Our target is an archaeal FeS cluster biogenesis domain-containing protein.

Here is its sequence: MSKLFIDDGAIEFIKKALAKENAPAMRIFISGGGCCKQFEMAPVKKALAGDVTFTQDGLTVHIEKGLADNTEHIGIKYDEQRGLLLEIE

And here is the starting antibody Fv, each chain numbered sequentially: VH: QVQLVQSGAEVKKPGSSVKVSCKASGYTTRLQAFSWVRQAPGQGLEYLGYIDPLIPEENYNEKFKGRVTITADKSTSTAYMELSSLRSEDTAVYYCARPDFFNIGHPGELVWGQGTMVTVSS VL: DVVMTQSPLSLPVTLGQPASISCRSSQSLVNYYGGNLLNWFQQRPGQSPRRLIYKGSNRASGVPDRFSGSGSGTDFTLKISRVEAEDVGVYYCMQSLNDETTFGQGTKLEIK

Predicted structure:
Amino acid sequence: MSKLFIDDGAIEFIKKALAKENAPAMRIFISGGGCCKQFEMAPVKKALAGDVTFTQDGLTVHIEKGLADNTEHIGIKYDEQRGLLLEIE
Amino acid sequence: QVQLVQSGAEVKKPGSSVKVSCKASGYTTRLQAFSWVRQAPGQGLEYLGYIDPLIPEENYNEKFKGRVTITADKSTSTAYMELSSLRSEDTAVYYCARPDFFNIGHPGELVWGQGTMVTVSS
Amino acid sequence: DVVMTQSPLSLPVTLGQPASISCRSSQSLVNYYGGNLLNWFQQRPGQSPRRLIYKGSNRASGVPDRFSGSGSGTDFTLKISRVEAEDVGVYYCMQSLNDETTFGQGTKLEIK
């Protein structure tokens, strides 16, 4: 089972983004195709089919099934220089 | 410092197959997709497909329907593209490309291999 | 099938002058979240392609600010505010809305 850990800086960053968009949750996913695939985040009203949902400190995050299913640990961290980073085991 | 090194040029007859390798060096990551693109002489870029070893998944341009197979070997950080039933119009330089996507919300650097010339002639 | 159409296909430009390249998609490139999944690539003579713009208007890392992208939906534009000698090459738009990505025909930029 995948475990999600979101550091305090990332929680703060995501909560600010959600408040700005007046949205209840953030979705983390892989977007694009071919050479242009990348990790994305988007404010959403609800999970998409197959998403894995995590709640931490009043923050709701939905993670795309393929990303969640193929990992043991998922970390979301905030770096002042690089922004949000996804760490996967 | 990151490089994608492709196998050498190939000359093939119509109807045969070619398998091009693409080895990543200077990387240690579990989140790497390999994309394949080709460019016929004097022509533009054409997408062939990709493989994502994490999810896992693979996708192919429908134009090549059943002729292209893309695989990856995580232990050697190497991807392969095999194109079967070769025709003269498959003569092209074949490139692999690999994004770095540790960051959320913007792409990392996109790295391309040096290209592999495949010539199909009778 | 998403068809990407560029114009012009050949673009001679005087050094220091602006350049503009158009890309039209047969379908909207707006994803579920409102993002425009359109990329611009530069291929200098004898080199592999390099990404300039992602998501329609965002410059990739290390790309000079004289490059800008605009547009949404089906119509996109790449602009170079002041063409330099190093900008010679072929420019491609590429849709990445779905896994089966497609490129435009390319626009060859030359200094006249």
């Amino acid at each position: 089972m995948s475990k999600l850990f979101i550091d305090d800086g990332a929680i703060e960053f995501i909560k600010k983004a959600l408040a700005k968009e007046n949205a209840p949750a953030m979705r983390i996913f892989i977007s694009g195709g071919g050479c242009c695939k990348q990790f994305e985040m988007a404010p959403v009203k609800k999970a998409l089919a197959g998403d894995v949902t995590f709640t931490q400190d009043g923050l709701t995050v939905h993670i795309e099934k393929g990303l969640a299913d193929n990992t043991e640990h998922i970390g979301i961290k905030y770096d002042e220089q690089r922004g949000l980073l996804l760490e996967i085991e | 410092q990151v490089q994608l090194v492709q196998s050498g040029a190939e000359v093939k007859k119509p109807g045969s197959s070619v398998k091009v390798s693409c080895k990543a060096s200077g990387y240690t990551t579990r989140l790497q997709a390999f994309s394949w693109v080709r460019q016929a002489p004097g022509q533009g870029l054409e997408y062939l497909g990709y493989i994502d070893p994490l999810i896992p998944e693979e996708n192919y341009n429908e134009k090549f329907k059943g002729r292209v197979t893309i695989t990856a070997d995580k232990s050697t950080s190497t991807a392969y593209m095999e194109l079967s039933s070769l025709r003269s119009e498959d003569t092209a330089v074949y490139y692999c490309a690999r994004p770095d996507f540790f960051n959320i919300g913007h792409p990392g650097e996109l790295v391309w291999g040096q290209g592999t010339m495949v010539t199909v002639s009778s | 099938d998403v068809v990407m159409t560029q114009s012009p296909l050949s673009l001679p430009v005087t050094l220091g002058q602006p350049a503009s390249i158009s890309c039209r998609s047969s379908q909207s490139l707006v994803n579920y979240y409102g993002g425009n999944l359109l990329n611009w690539f530069q291929q200098r003579p004898g080199q592999s392609p390099r990404r300039l713009i992602y998501k329609g208007s965002n410059r990739a890392s290390g790309v000079p600010d004289r490059f800008s992208g605009s547009g949404s939906g089906t119509d996109f534009t790449l602009k170079i505010s002041r063409v330099e000698a190093e900008d010679v090459g072929v420019y491609y738009c590429m849709q990445s809305l779905n896994d089966e990505t497609t490129f435009g025909q390319g626009t060859k930029l030359e200094i006249k």

Every structure and binding effect here is a computational prediction, not an experimental measurement.

We begin with heavy-chain I55N and I104L, which are predicted to leave the complex about as stable as before. Asn55, in CDR-H2, lets go of target Ile30, Gly66 and Asn70. Leu104, in CDR-H3, reaches target Ile28 but loses Glu40, Met41 and Leu85. Gains and losses may cancel, and the starting design remains the running best.

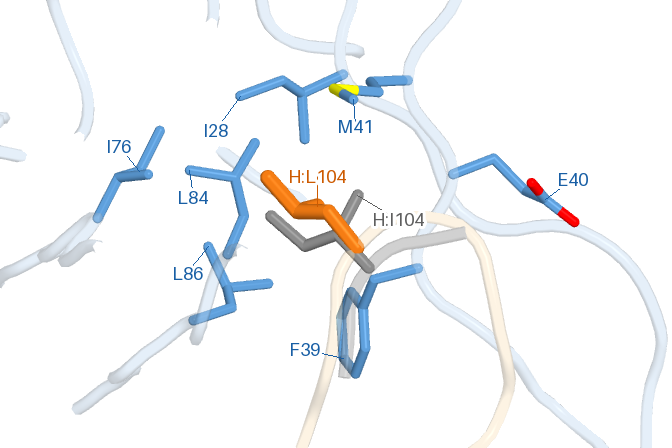
Heavy-chain I104L, with the old side chain gray, the new one orange, and target residues including Ile28, Phe39 and Leu84 blue. These views use one predicted model apiece and draw its polar contacts as dashes; the text goes by what most predictions agree on, which may be fewer bonds.

Next come heavy-chain F102Y and P107S, with little predicted effect on stability. Tyr102 loses the backbone hydrogen bond to target Leu86, while Ser107 rests against target Gln38, as proline did. We keep neither.

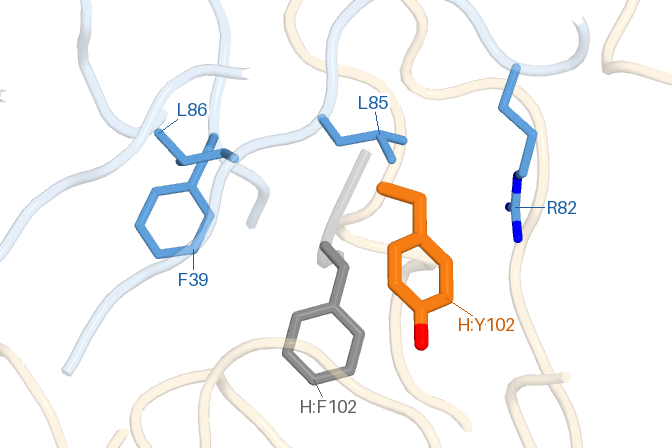
Heavy-chain F102Y with target Phe39, Arg82, Leu85 and Leu86.

Heavy-chain E57W and I104V are also predicted to be neutral. Trp57 trades a salt bridge with target Lys37 for packing against Lys37 and Ile30, and light-chain Asp99 takes over the charge pairing, perhaps compensating. The smaller heavy-chain Val104 no longer reaches target Phe39, Ile76 or Leu85. The running best stands.

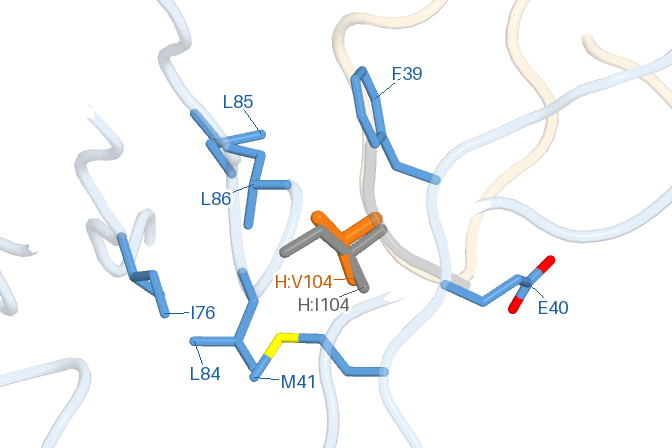
Heavy-chain I104V with target residues including Phe39, Met41, Ile76 and Leu84.

With heavy-chain F102V and light-chain L37Q, predicted stability hardly moves, so both are dropped. Val102 holds the backbone bond to target Leu86 and lies against Phe39 and Leu86. Gln37, in CDR-L1, only grazes target Ser31, much as leucine grazed Gly32.

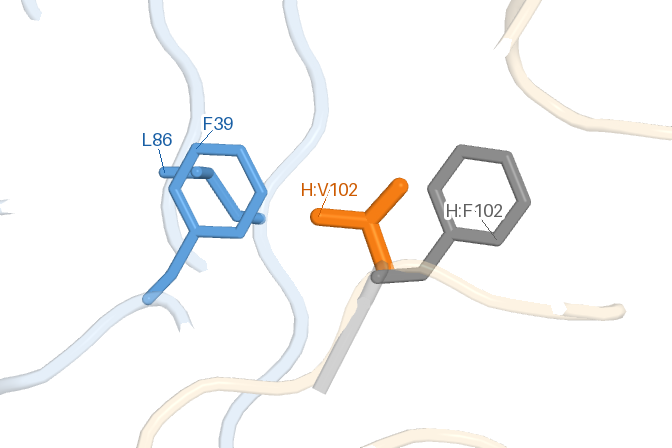
Heavy-chain F102V with target Phe39 and Leu86.

Now take heavy-chain P99G and G105D, which together are predicted to stabilize the complex. Both are in CDR-H3. Gly99 gives up only faint contacts. Asp105 keeps the backbone bond to target Phe39 and adds a hydrogen bond to the Met41 backbone, though it sits near the like charge of Glu40. The added bond or a more flexible loop could explain the gain. Both changes enter the running best.

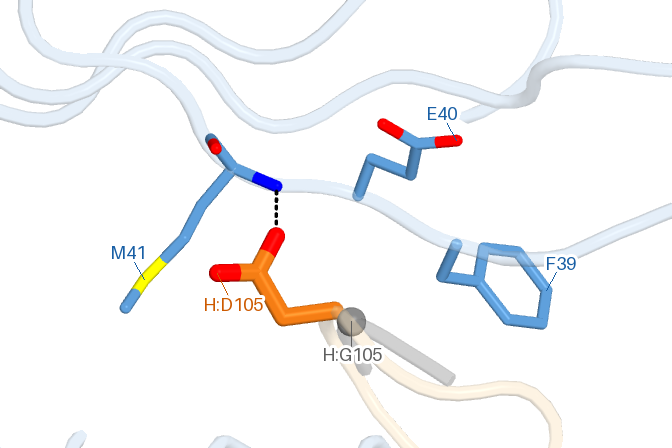
Heavy-chain G105D with target Phe39, Glu40 and Met41.

On that background, heavy-chain L31K and F102E are predicted to neither stabilize nor destabilize the complex. Lys31, in CDR-H1, loses target Ile88. Glu102 exchanges hydrophobic contact with target Phe39, Leu86 and Ile88 for a salt bridge to Arg82, which may offset the loss. We set the pair aside.

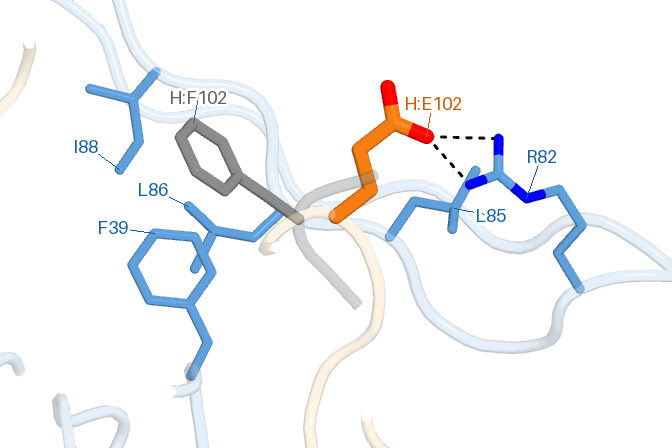
Heavy-chain F102E with target Phe39, Arg82, Leu85, Leu86 and Ile88.

The next step combines heavy-chain I55L and I104L, and the prediction is a more stable complex. Leu55 preserves the contacts with target Ile30 and Asn70. Leu104 releases target Leu85 but gains Ile28 and Ile76, so its shape seems to suit this hydrophobic patch. Its neighbor, heavy-chain Asp105, leaves target Phe39, Met41 and the repulsive Glu40 to meet Phe13 and bond to the Leu84 backbone. We carry both changes forward. Recall that I104L was neutral alongside I55N, so the partner change or the altered loop probably matters.

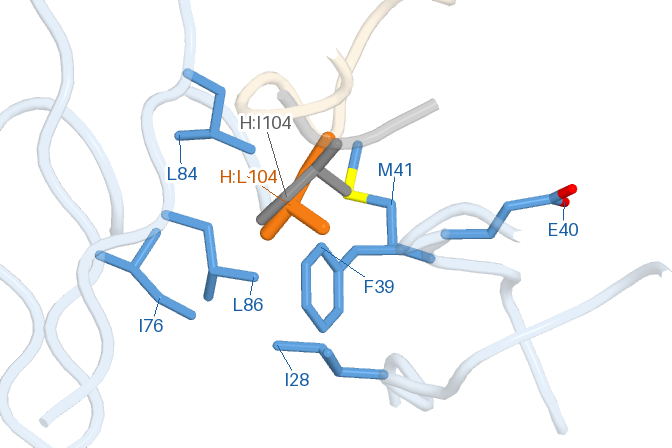
Heavy-chain I104L with target residues including Ile28, Phe39, Ile76 and Leu86.

Heavy-chain D105G with light-chain T101D is predicted to destabilize the complex. Gly105 loses target Phe13, Gly83 and Leu84, and heavy-chain Leu104 slips off target Ile28. Light-chain Asp101 shifts from target Gly33 to Gly34 and bonds to the Cys35 backbone. Either change could be responsible, and neither stays.

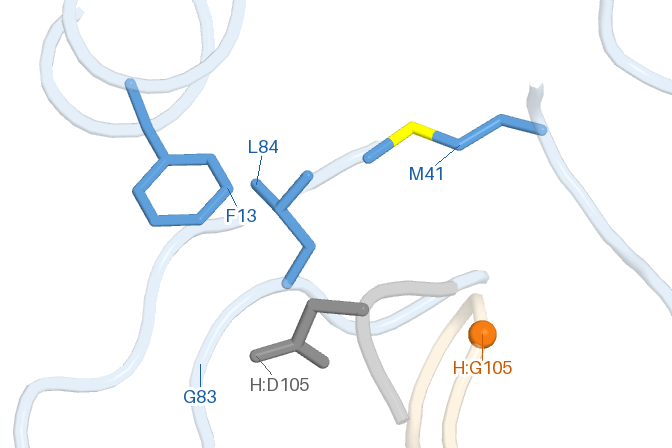
Heavy-chain D105G with target Phe13, Met41, Gly83 and Leu84.

Pair heavy-chain D105G with heavy-chain F101N instead, and destabilization is again predicted. Asn101 touches target Phe39 where phenylalanine touched Gln38, while Gly105 once more forfeits target Phe13 and the bond to Leu84.

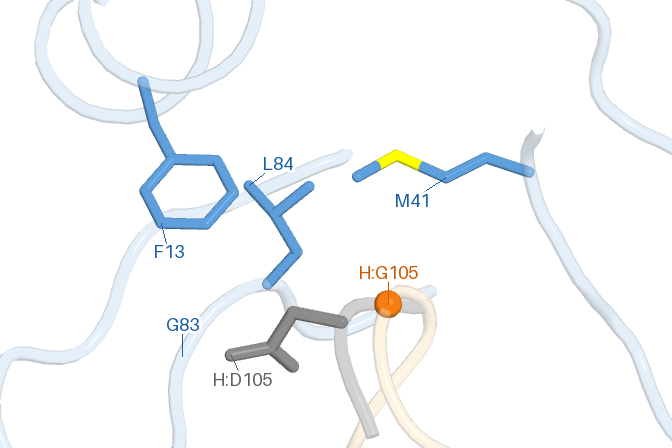
Target Phe13, Met41, Gly83 and Leu84 around heavy-chain D105G.

Heavy-chain F101D and D105G likewise lower predicted stability. Asp101 finds no lasting partner, and Gly105 merely brushes target Phe39 and Glu40. These three steps share the return to glycine, which suggests that Asp105 matters, although none tests it alone. The running best keeps it.

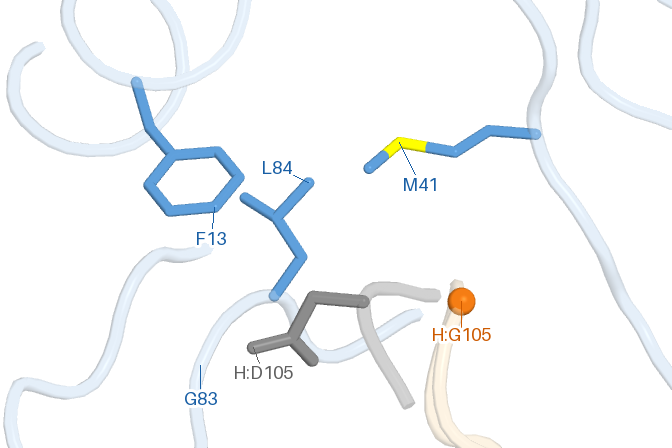
Heavy-chain D105G beside target Phe13, Met41, Gly83 and Leu84.

Turning to heavy-chain Q32G and light-chain Y32P, we get a predicted destabilization. The glycine removes faint contacts with target Lys37 and Phe39, and the proline removes a ring that lay against target Leu48. Both residues can also alter a loop's shape, which may add to the cost. We discard them.

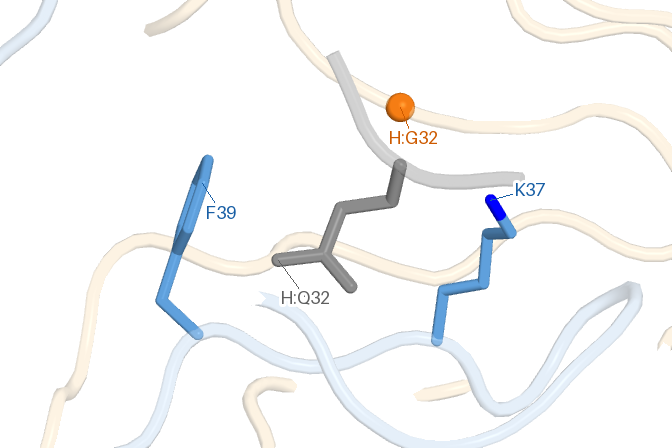
Heavy-chain Q32G with target Lys37 and Phe39.

Heavy-chain L31K and light-chain L37Y are predicted to stabilize the complex. Lys31 leaves target Ile88 and only skims Asn70 and Glu89. Tyr37, however, lies against target Ser31, Gly32 and Glu40, hydrogen bonding to the serine and glutamate. A long ring with a polar tip seems to span a gap that leucine and glutamine could not. Tyrosine is the likelier contributor, since L31K appeared earlier in a neutral pair, but both join the running best.

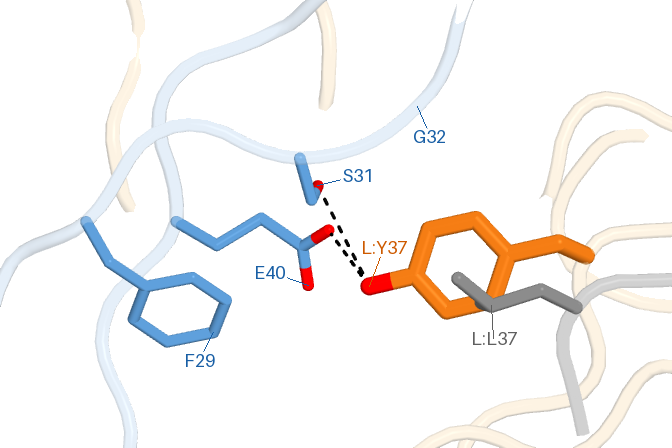
Light-chain L37Y with target Phe29, Ser31, Gly32 and Glu40.

For heavy-chain Y50D and F102I, the prediction is a less stable complex. Asp50 gains a salt bridge to target Lys37 but loses the ring's packing against Gly33 and Lys37. Ile102 moves its backbone bonding from target Leu86 to Lys37 and Phe39. The new polar contacts apparently do not repay the lost packing, and we keep neither change.

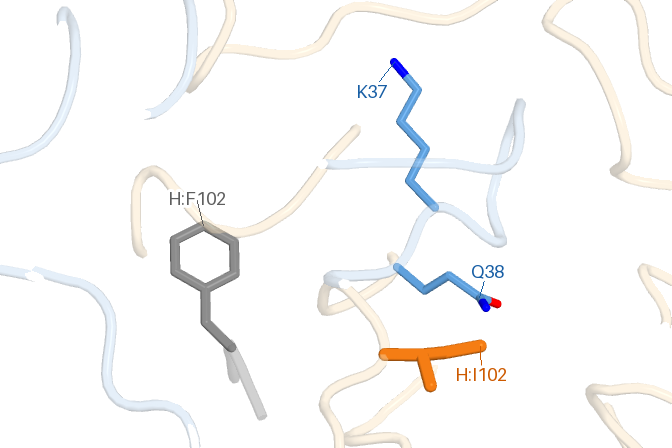
Heavy-chain F102I with target Lys37 and Gln38, the old binder overlaid on the new pose.

Heavy-chain F101Y plus light-chain S96L is predicted to destabilize the complex too. Tyr101 moves from target Arg82 to Lys37, Gln38 and Phe39. Leu96, in CDR-L3, loses target Cys36 and the backbone bond to Gly33, while light-chain Tyr37 loses its bond to target Ser31. Leucine may be too bulky beside this glycine-rich target loop.

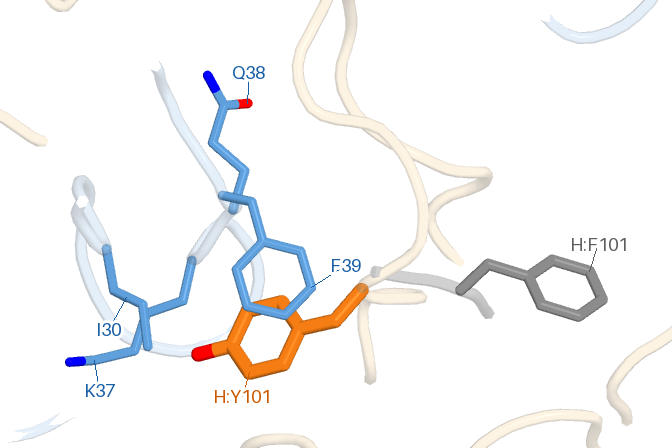
Heavy-chain F101Y with target Ile30, Lys37, Gln38 and Phe39, the old binder overlaid on the new pose.

With heavy-chain S35Q and Y50F, predicted stability falls. Gln35 still bonds to the target Cys35 backbone but loses Gly34, and Phe50 loses target Gly33. Heavy-chain Asp52 also gives up its salt bridge to target Lys37, though light-chain Asp99 forms one. The fit around this loop seems sensitive, and serine and tyrosine stay.

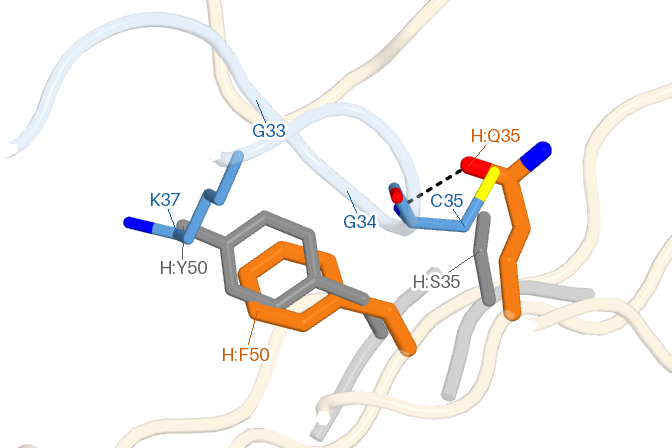
Heavy-chain S35Q and Y50F with target Gly33, Gly34, Cys35 and Lys37.

Heavy-chain F102E and light-chain G35N are predicted to destabilize the complex. Glu102 again pairs with target Arg82 at the expense of packing against Phe39, Leu86 and Ile88, and heavy-chain Asp52 loses its salt bridge. Light-chain Asn35 scarcely reaches target Glu40, so it probably offers little in return.

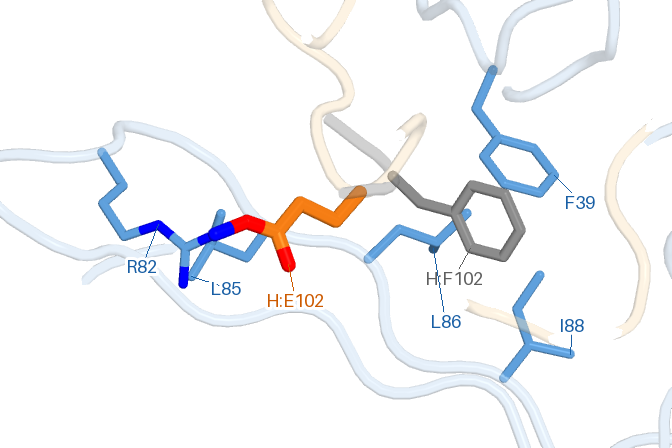
Target Phe39, Arg82, Leu85, Leu86 and Ile88 around heavy-chain F102E.

Heavy-chain K31R and F101R leave predicted stability essentially unchanged. Arg31 bonds to the backbone of target Asn70, and Arg101 moves from target Arg82 to Gln38 and Phe39. Meanwhile heavy-chain Phe102 loses packing against target Phe39 and Leu86, possibly cancelling any gain. The running best stays as it is.

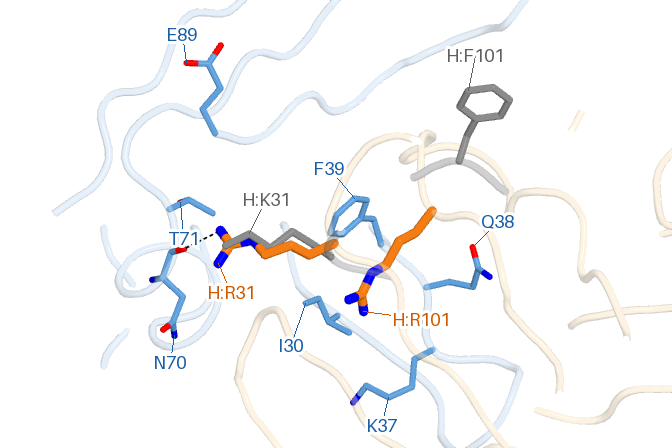
Heavy-chain K31R and F101R with target residues including Gln38, Phe39 and Asn70, the old binder overlaid on the new pose.

Combining heavy-chain F102E and N103R is predicted to destabilize the complex. Glu102 makes its familiar trade of hydrophobic contact for a salt bridge with target Arg82. Arg103 keeps asparagine's bond to that residue's backbone and also leans against it, while heavy-chain Leu104 loses target Leu86. Lost packing is a plausible cause, and the pair is dropped.

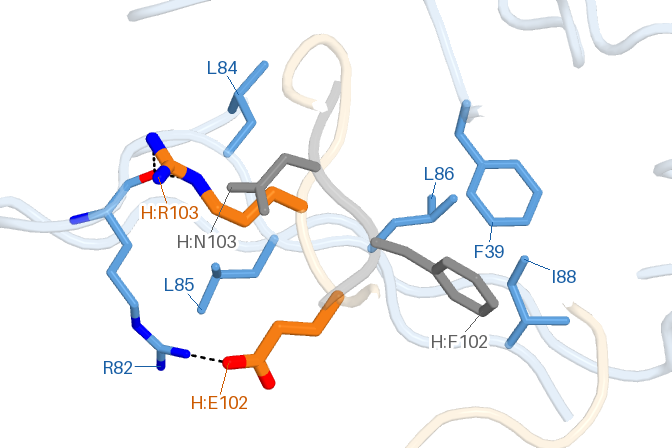
Heavy-chain F102E and N103R with target residues including Phe39, Arg82, Leu86 and Ile88.

The best design overall therefore carries heavy-chain L31K, I55L, P99G, I104L and G105D, with light-chain L37Y. It is predicted to form a far more stable complex than the starting antibody, with moderate confidence in the modelled interface.

Here is its sequence: VH: QVQLVQSGAEVKKPGSSVKVSCKASGYTTRKQAFSWVRQAPGQGLEYLGYIDPLLPEENYNEKFKGRVTITADKSTSTAYMELSSLRSEDTAVYYCARGDFFNLDHPGELVWGQGTMVTVSS VL: DVVMTQSPLSLPVTLGQPASISCRSSQSLVNYYGGNYLNWFQQRPGQSPRRLIYKGSNRASGVPDRFSGSGSGTDFTLKISRVEAEDVGVYYCMQSLNDETTFGQGTKLEIK

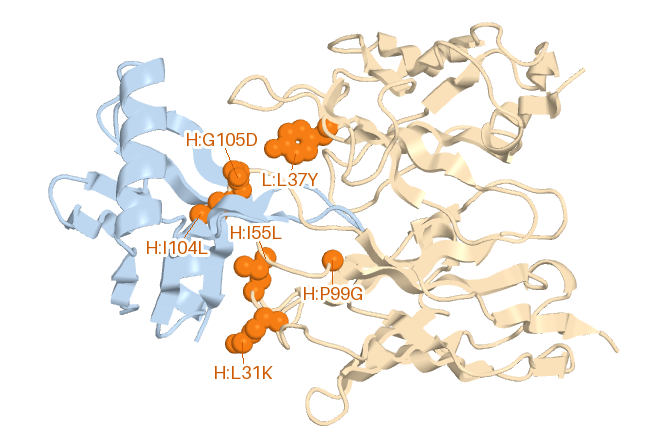
The whole final complex, with the target pale blue, the binder pale orange and the changed side chains as orange spheres.

So what does this target want? The predictions favor a hydrophobic CDR-H3 that also hydrogen bonds to the target's strand backbone. Heavy-chain Phe102 covers target Phe39, Leu86 and Ile88, and heavy-chain Leu104 sits among target Ile28, Phe39, Met41, Ile76, Leu84 and Leu86. Beside them, heavy-chain Asp105 is favored over glycine, probably for its hold on target Phe13 and Leu84. An aliphatic side chain at heavy-chain position 55 maintains contact with target Ile30.

Around the target's glycine-rich loop, the predictions favor tyrosines at light-chain 37 and heavy-chain 50, and small serines at heavy-chain 35 and light-chain 96. Heavy-chain Asp52 and Glu57 balance target Lys37, and light-chain Lys55 balances target Glu40.

The cautions all come from paired changes, so they are inferences. The predictions disfavor enlarging those serines, removing the rings at heavy-chain 50 or light-chain 32, and returning heavy-chain 105 to glycine. And no step that trades heavy-chain Phe102 for a salt bridge improves predicted stability.